# Reading a minibinder's interface with a DUF3575 protein

The surface this binder covers is a largely hydrophobic stretch of β-strands, bordered by loops bearing both nonpolar and charged side chains. It belongs to a DUF3575 domain-containing protein from Pontibacter.

Target sequence: MRLHQKLQHSPLLAIPFLLLLSRPVKAQEWLHNFKAYNSVYLELGGNGDAYSINYDLVYYQNWYFKAAARVGVGTNLFFLPEQTSVYPVVPVEAIGMVGRKRKHFEFGLGYTHRFTDAPEEVQQMYFGRIGFRYQVPLGGLLVRVGATPYVSPSSSFKSTGVAVVPRYGLSMGYSF

Starting binder, 63 residues: DDEEKERLRARLARAFPEALSKAIARYRKAVKEGDGEEAGRAYQDIIFITAAYVVFLLLLEDD

Structure prediction before any mutation:
Amino acid sequence: MRLHQKLQHSPLLAIPFLLLLSRPVKAQEWLHNFKAYNSVYLELGGNGDAYSINYDLVYYQNWYFKAAARVGVGTNLFFLPEQTSVYPVVPVEAIGMVGRKRKHFEFGLGYTHRFTDAPEEVQQMYFGRIGFRYQVPLGGLLVRVGATPYVSPSSSFKSTGVAVVPRYGLSMGYSF
Amino acid sequence: DDEEKERLRARLARAFPEALSKAIARYRKAVKEGDGEEAGRAYQDIIFITAAYVVFLLLLEDD
Repeated sequence: MRLHQKLQHSPLLAIPFLLLLSRPVKAQEWLHNFKAYNSVYLELGGNGDAYSINYDLVYYQNWYFKAAARVGVGTNLFFLPEQTSVYPVVPVEAIGMVGRKRKHFEFGLGYTHRFTDAPEEVQQMYFGRIGFRYQVPLGGLLVRVGATPYVSPSSSFKSTGVAVVPRYGLSMGYSF
Repeated sequence: DDEEKERLRARLARAFPEALSKAIARYRKAVKEGDGEEAGRAYQDIIFITAAYVVFLLLLEDD
């Protein structure tokens, strides 16, 4: 007996399995795009200094490409006891992503303003992002990870030329 | 393959706490010694290790 014939003529075994997979197919047209467009998340590192709280809105999507915008607020406070002053840090980001369902490759461009008065500190961070976004389409867990290198005009006050500063970010939160 | 995914998941679950613990210890040492540059590097390592583990787990999940 041919293995191919058994699998095809045992639709009772294949049908439950295909229905489990194809539930996403019927709901895939509804789940290819996010139904929960909003998210809030905490980002550690990345382009918000040590941490930031962020709001993120997916405002355009088709089957494979989606666009979002993110704005956050954090502080320069690390978990270090030696911090002497605290100031707000505000990242904004334009995000593109490609993928389906929960898993998307992300890329982005953005700007972080650090409200510091210290002349030797970086105030303006222009950053890019390449990374990964996990977001449950009907709402729930959101995770973003990525490399978020930045450049800054003020970071060159002691150097010749523009330096690219590498950063890594981990975000976790909730979409709704 | 589900069996291969579970074996990989188990290996990662064993390796991750050790790698993270070392990075955290490095961070705590740098803070105790007042070495801001080393503390910053250790913080990035903590983020990278955690992010890598989370991504691997999420990539192993069903769609």

The binder lays its second helix across the strands, while its first helix and its tail reach the loops. Each trial alters the baseline, meaning the best binder so far. All structures and outcomes here are computed predictions about the interface, not measurements.

## Trial 1

Is there any predicted binding penalty from Gly36Ala?

Result: None, and no bonus either. Neither glycine nor alanine at this second-helix position keeps in contact with the target. The baseline stays.

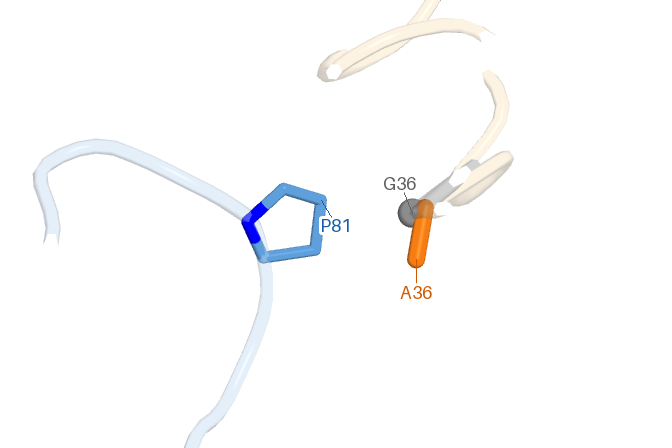
Gly36Ala near target Pro81, with the old residue gray, the new one orange and the target's residues blue. Each close-up shows one of several predicted models, with close polar atoms joined by dashes; a bond that most other predictions lack is treated as absent in the text.

## Trial 2

With Leu58Pro, is the binder expected to hold the target more firmly?

Result: No, far less firmly. Leu58, late in the second helix, nestles against target Phe132, Tyr134 and Val143, and its backbone hydrogen-bonds to target Lys103. The proline variant cannot be placed reliably on the target. Proline probably distorts the helix as well as removing hydrophobic bulk. Leucine stays.

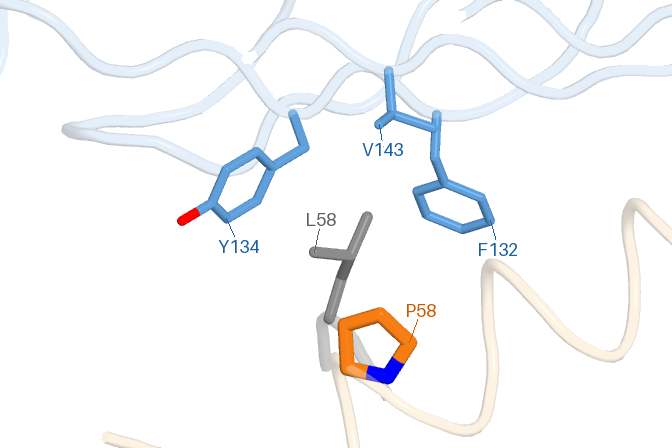
Leu58Pro with target Phe132, Tyr134 and Val143.

## Trial 3

Does Tyr43Phe tend to improve or spoil modelled binding?

Result: It tends to spoil it. Both rings rest against target Ala50 from the second helix, but only tyrosine has a hydroxyl to bond with that residue's backbone. Losing this hydrogen bond is the likely cost, and tyrosine stays.

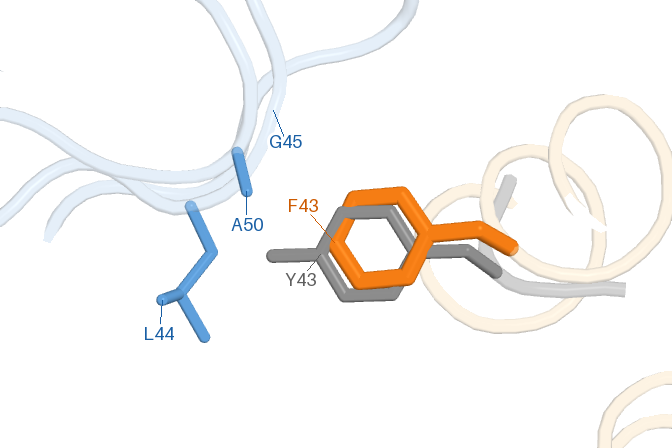
Tyr43Phe with target Leu44, Gly45 and Ala50.

## Trial 4

Does Glu61Gly damage the predicted interface?

Result: Yes, binding likely suffers. This tail position loses its backbone hydrogen bond to target Lys103, as does binder Leu59. Glycine's flexibility may loosen the whole segment. The substitution is dropped.

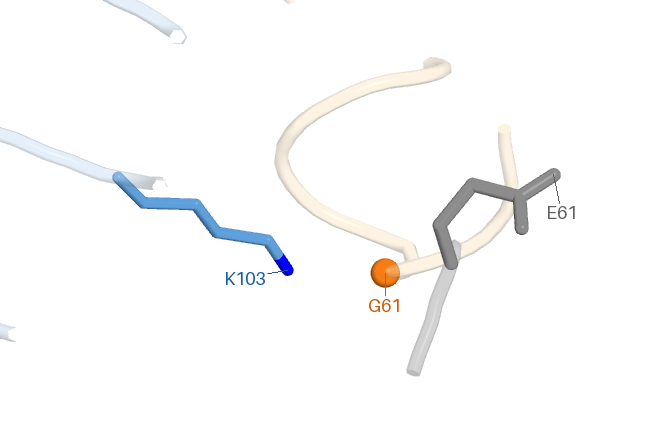
Glu61Gly beside target Lys103.

## Trial 5

Do Arg14Lys, Tyr27Phe, Gly36Ala and Gly40Asp together carry a predicted binding penalty?

Result: No, they bring a large bonus, and all four enter the baseline. On the second helix, Asp40 forms a salt bridge with target Arg167 and leans on target Leu80, while Ala36 meets target Pro81. Neither glycine had a steady partner. On the first helix, Phe27 rests against target Phe79, whose backbone the tyrosine had bonded, and position 14 remains out of contact. Binder Tyr43 also shifts its packing from target Ala50 to Leu77.

The new charge pair and snugger loop contacts plausibly explain the gain, but no single substitution can claim it.

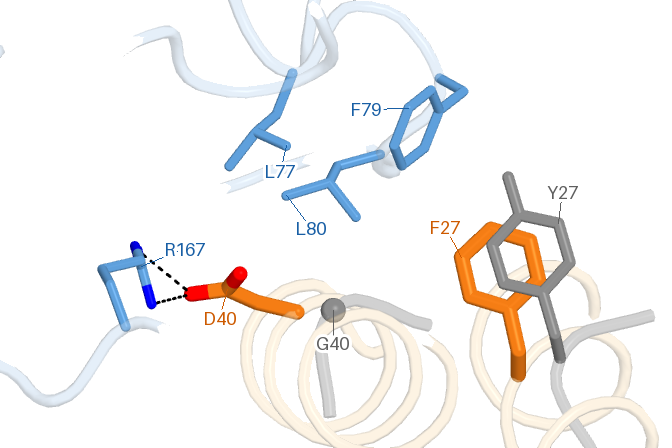
Tyr27Phe and Gly40Asp with target Leu77, Phe79, Leu80 and Arg167.

## Trial 6

Would Phe27Trp, Gly34Asp, Tyr43Phe and Leu59Phe give a firmer predicted grip?

Result: No, a far weaker one, and none is kept. The bulkier Trp27 and Phe59 only graze the target, giving up packing against its Phe79 and Phe132 respectively. Phe43 again lacks the bond to target Ala50, and Asp34, between the helices, just brushes target Glu82. The binder also loses packing against target Leu80, Pro81 and Leu170. A new salt bridge from binder Asp62 to target Lys103 apparently cannot compensate.

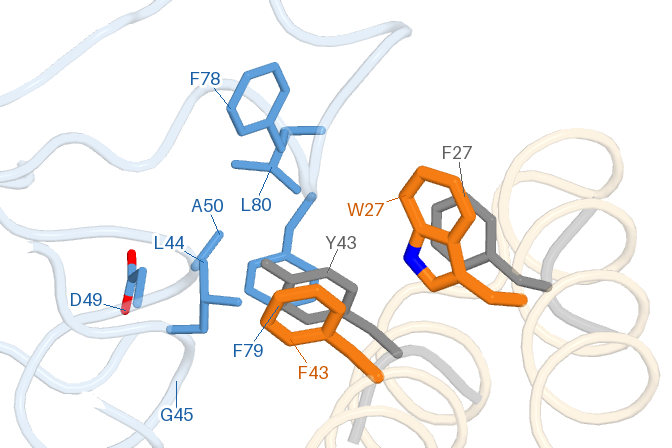
Tyr43Phe and Phe27Trp with target residues including Ala50, Phe78 and Phe79.

## Trial 7

Do Phe27Tyr, Asp35Asn, Ala36Leu and Glu61Asp improve or spoil computed binding?

Result: They spoil it, so the baseline stands. Tyr27 only skims target Phe79, Asn35 and Leu36 lose touch with target Pro81, and binder Asp40 no longer rests on target Leu80. Asp61 preserves the baseline's hydrogen bonds to target Lys103 and Tyr134, which suggests that the trouble lies along the target's Phe79 loop.

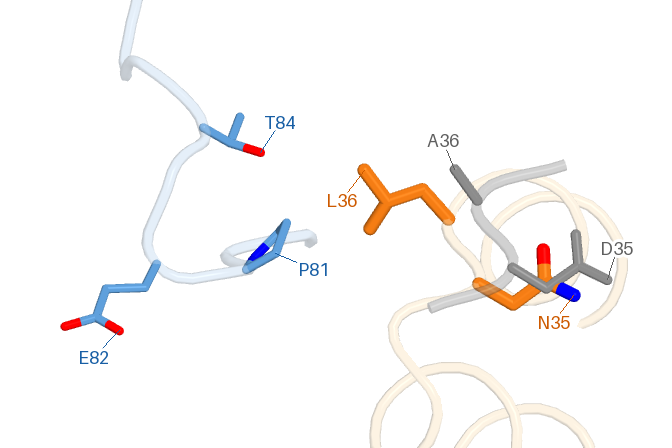
Ala36Leu and Asp35Asn with target Pro81, Glu82 and Thr84.

## Trial 8

Is the modelled interface damaged by Glu18Lys, Asp40Gly, Gln44Asn and Ile49Pro?

Result: Yes, binding likely suffers badly, and all four are dropped. Gly40 forfeits the salt bridge to target Arg167, and Asn44 loses glutamine's contacts with target Arg167 and Tyr168. Positions 18 and 49 have no steady target partner before or after, but a mid-helix proline could bend the second helix. That would fit binder Ala51 and Val55 parting from target Leu170 and Phe132, though the causes cannot be separated here.

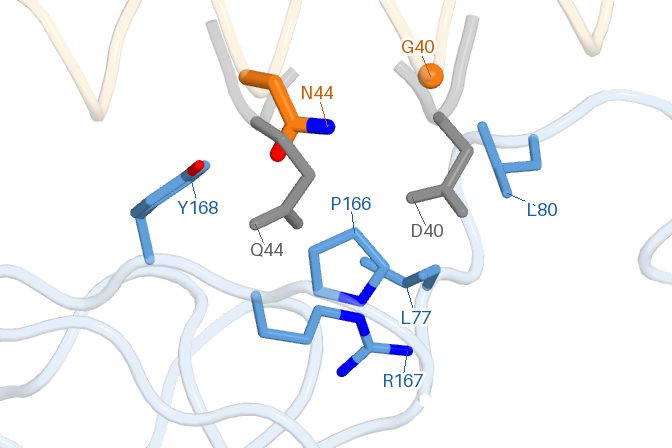
Gln44Asn and Asp40Gly with target residues including Leu80, Arg167 and Tyr168.

## Trial 9

Any predicted binding penalty from Glu61Lys?

Result: None, nor any bonus. Lysine keeps the backbone bond to target Lys103, loses the bond to target Tyr134 and brings a like charge near target Arg102. A negative charge seems dispensable here, although the baseline retains glutamate.

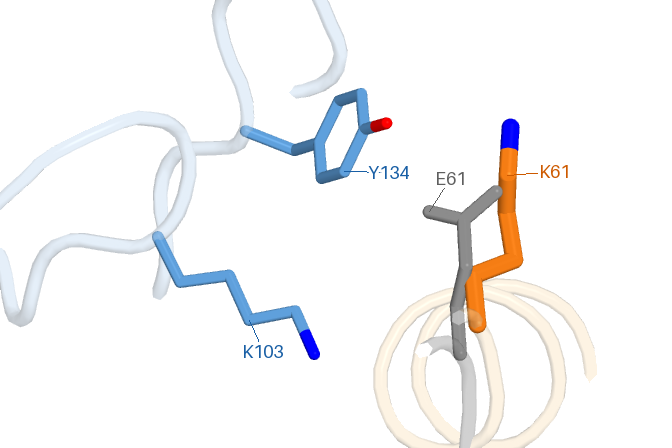
Glu61Lys with target Lys103 and Tyr134.

## Trial 10

With Gln44Asn alone, is the binder expected to hold on more firmly?

Result: No, about as firmly as before, so glutamine stays. The shorter amide still lies against target Arg167 and bonds to the backbone of target Tyr168. It adds packing against that tyrosine, while binder Ile47 reaches target Leu44. This substitution by itself therefore does not explain trial 8.

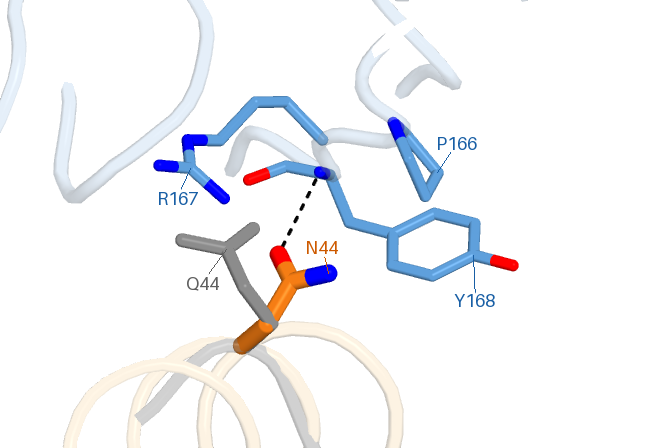
Gln44Asn with target Pro166, Arg167 and Tyr168.

## Trial 11

Do Arg11Glu, Gln44Asn, Thr50Met and Glu61Ile tend to improve or spoil predicted binding?

Result: They seem to do neither, and none is kept. Position 11 stays off the interface, Asn44 behaves as in trial 10, and Met50 covers target Leu170 as threonine does. Ile61 loses the bonds to target Lys103 and Tyr134. Either those matter little, or new packing from binder Ile47 and Val54 onto target Leu44 and Leu170 offsets the loss.

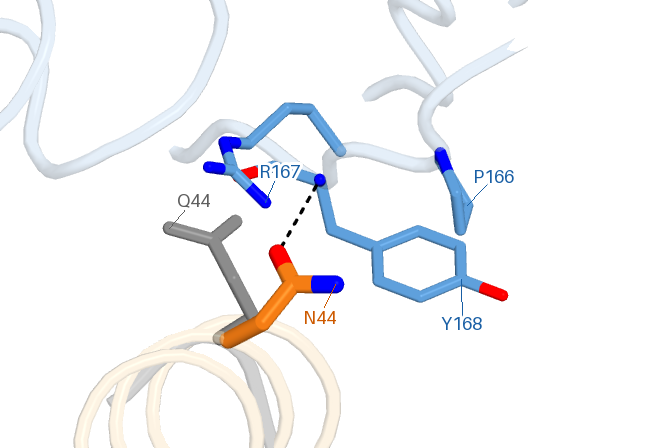
Gln44Asn with target Pro166, Arg167 and Tyr168, the old binder laid onto the new pose.

## Trial 12

Does Phe48Arg harm the computed interface?

Result: No, binding likely holds at about the same level. Arginine lies against target Tyr168 as phenylalanine does, perhaps because its long chain and flat tip can stand in for a ring. The baseline keeps Phe48 on its second helix.

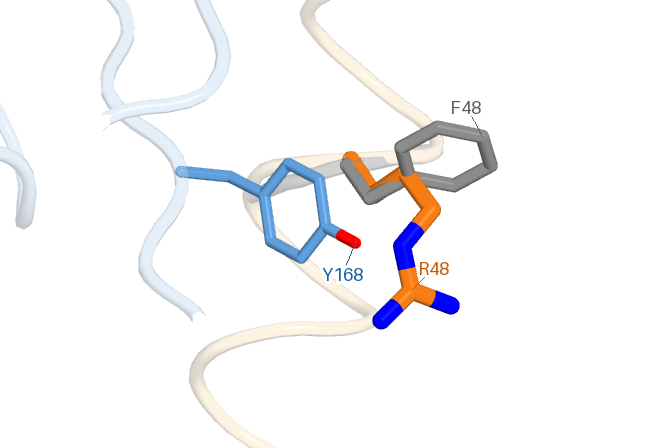
Phe48Arg beside target Tyr168.

## Trial 13

Is a binding penalty predicted for Tyr43Arg, Leu58Lys, Glu61Asp and Asp63Leu?

Result: Yes, a large one, and the set is dropped. No dependable bound arrangement emerges, so new contacts cannot be read. In the baseline, Tyr43 meets target Leu77 and Phe79, Leu58 covers the patch around target Phe132, and the acidic tail meets target Lys101 and Lys103. Putting positive charges on those hydrophobic patches is a plausible cause, though neither change is tested alone.

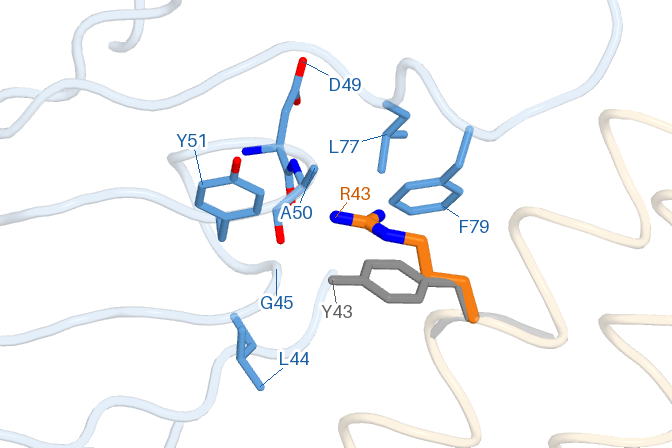
Tyr43Arg, laid onto the earlier design's pose, with target residues including Ala50, Leu77 and Phe79.

## Trial 14

Would Leu59Ile make the modelled hold any firmer?

Result: No, it stays about as firm. At the end of the second helix, either isomer offers hydrophobic contact to target Phe132. Ile59 adds a backbone bond to target Lys103 without evident benefit, and leucine stays.

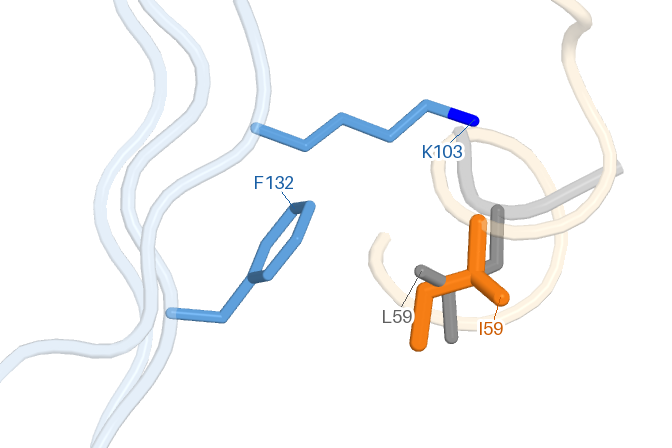
Leu59Ile with target Lys103 and Phe132.

## Trial 15

Does Val55Ala tend to improve or spoil predicted binding?

Result: It tends to improve it, and Ala55 joins the baseline. Valine presses against target Phe132 and Val145, whereas alanine hardly reaches them, so the contacts do not explain the gain. One possibility is that alanine suits the second helix better than β-branched valine does.

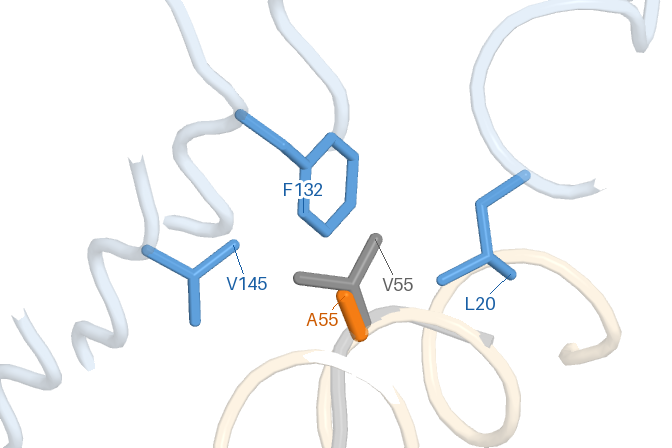
Val55Ala with target Leu20, Phe132 and Val145, the old binder laid onto the new pose.

## Trial 16

Do Arg26Ser, Arg28Ile, Ala55Met and Leu59Met damage the predicted interface?

Result: No, binding likely holds without improving, so the baseline stands. First-helix positions 26 and 28 remain out of contact, and Met59 preserves leucine's contacts with target Phe132 and Lys103. Met55 restores packing against target Phe132 and Val145. Methionine is large but comfortable in helices, which hints that small size is not essential at position 55.

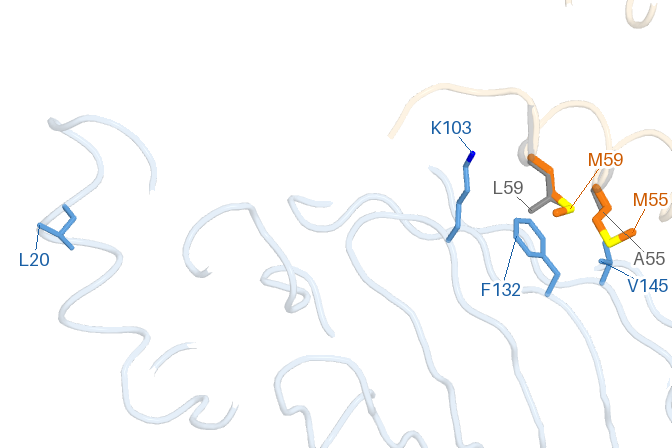
Leu59Met and Ala55Met with target Leu20, Lys103, Phe132 and Val145.

## What this target wants

The best design comes from trial 15 and carries Arg14Lys, Tyr27Phe, Gly36Ala, Gly40Asp and Val55Ala. Its interface is confidently modelled, and its predicted binding is far better than the starting design's.

Final sequence: DDEEKERLRARLAKAFPEALSKAIARFRKAVKEGDAEEADRAYQDIIFITAAYVAFLLLLEDD

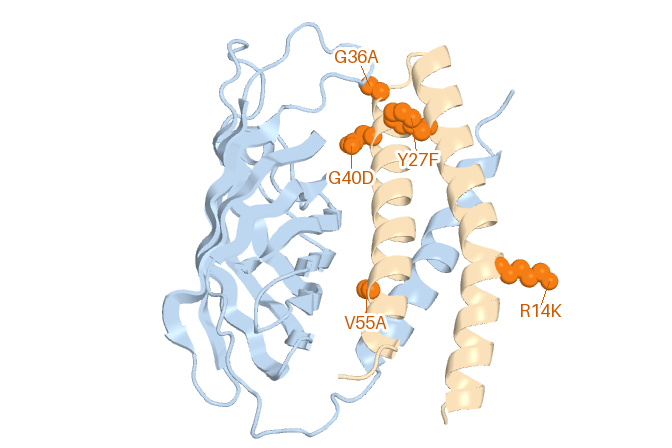
The whole final complex, with the target pale blue, the binder pale orange and side chains that differ from the start as orange spheres.

The predictions favor an unbroken helix presenting a mostly nonpolar face to the strands. Binder Ile47, Thr50, Ala51 and Val54 cover the region of target Val145, Tyr168, Leu170 and Met172. At one end, binder position 58 favors leucine against target Phe132, Tyr134 and Val143, with leucine, isoleucine or methionine beside it at 59. Toward the other, position 43 favors tyrosine, whose hydroxyl reaches the backbone of target Ala50.

Along the target's loops, the favored binder combination is Phe27 against target Phe79, compact Ala36 against target Pro81, and acidic Asp40 paired with target Arg167. Their benefit is seen only as a group. Binder position 55 favors alanine over valine, while 44 accepts either amide, 48 accepts phenylalanine or arginine, and 61 tolerates a charge reversal.

The predictions argue against proline at binder position 58, glycine at 61 and removing the hydroxyl at 43. With less certainty, because these changes come in groups, they also discourage proline at 49, positive charges at 43 and 58, bulkier side chains at 27 and 36, and losing the aspartate at 40.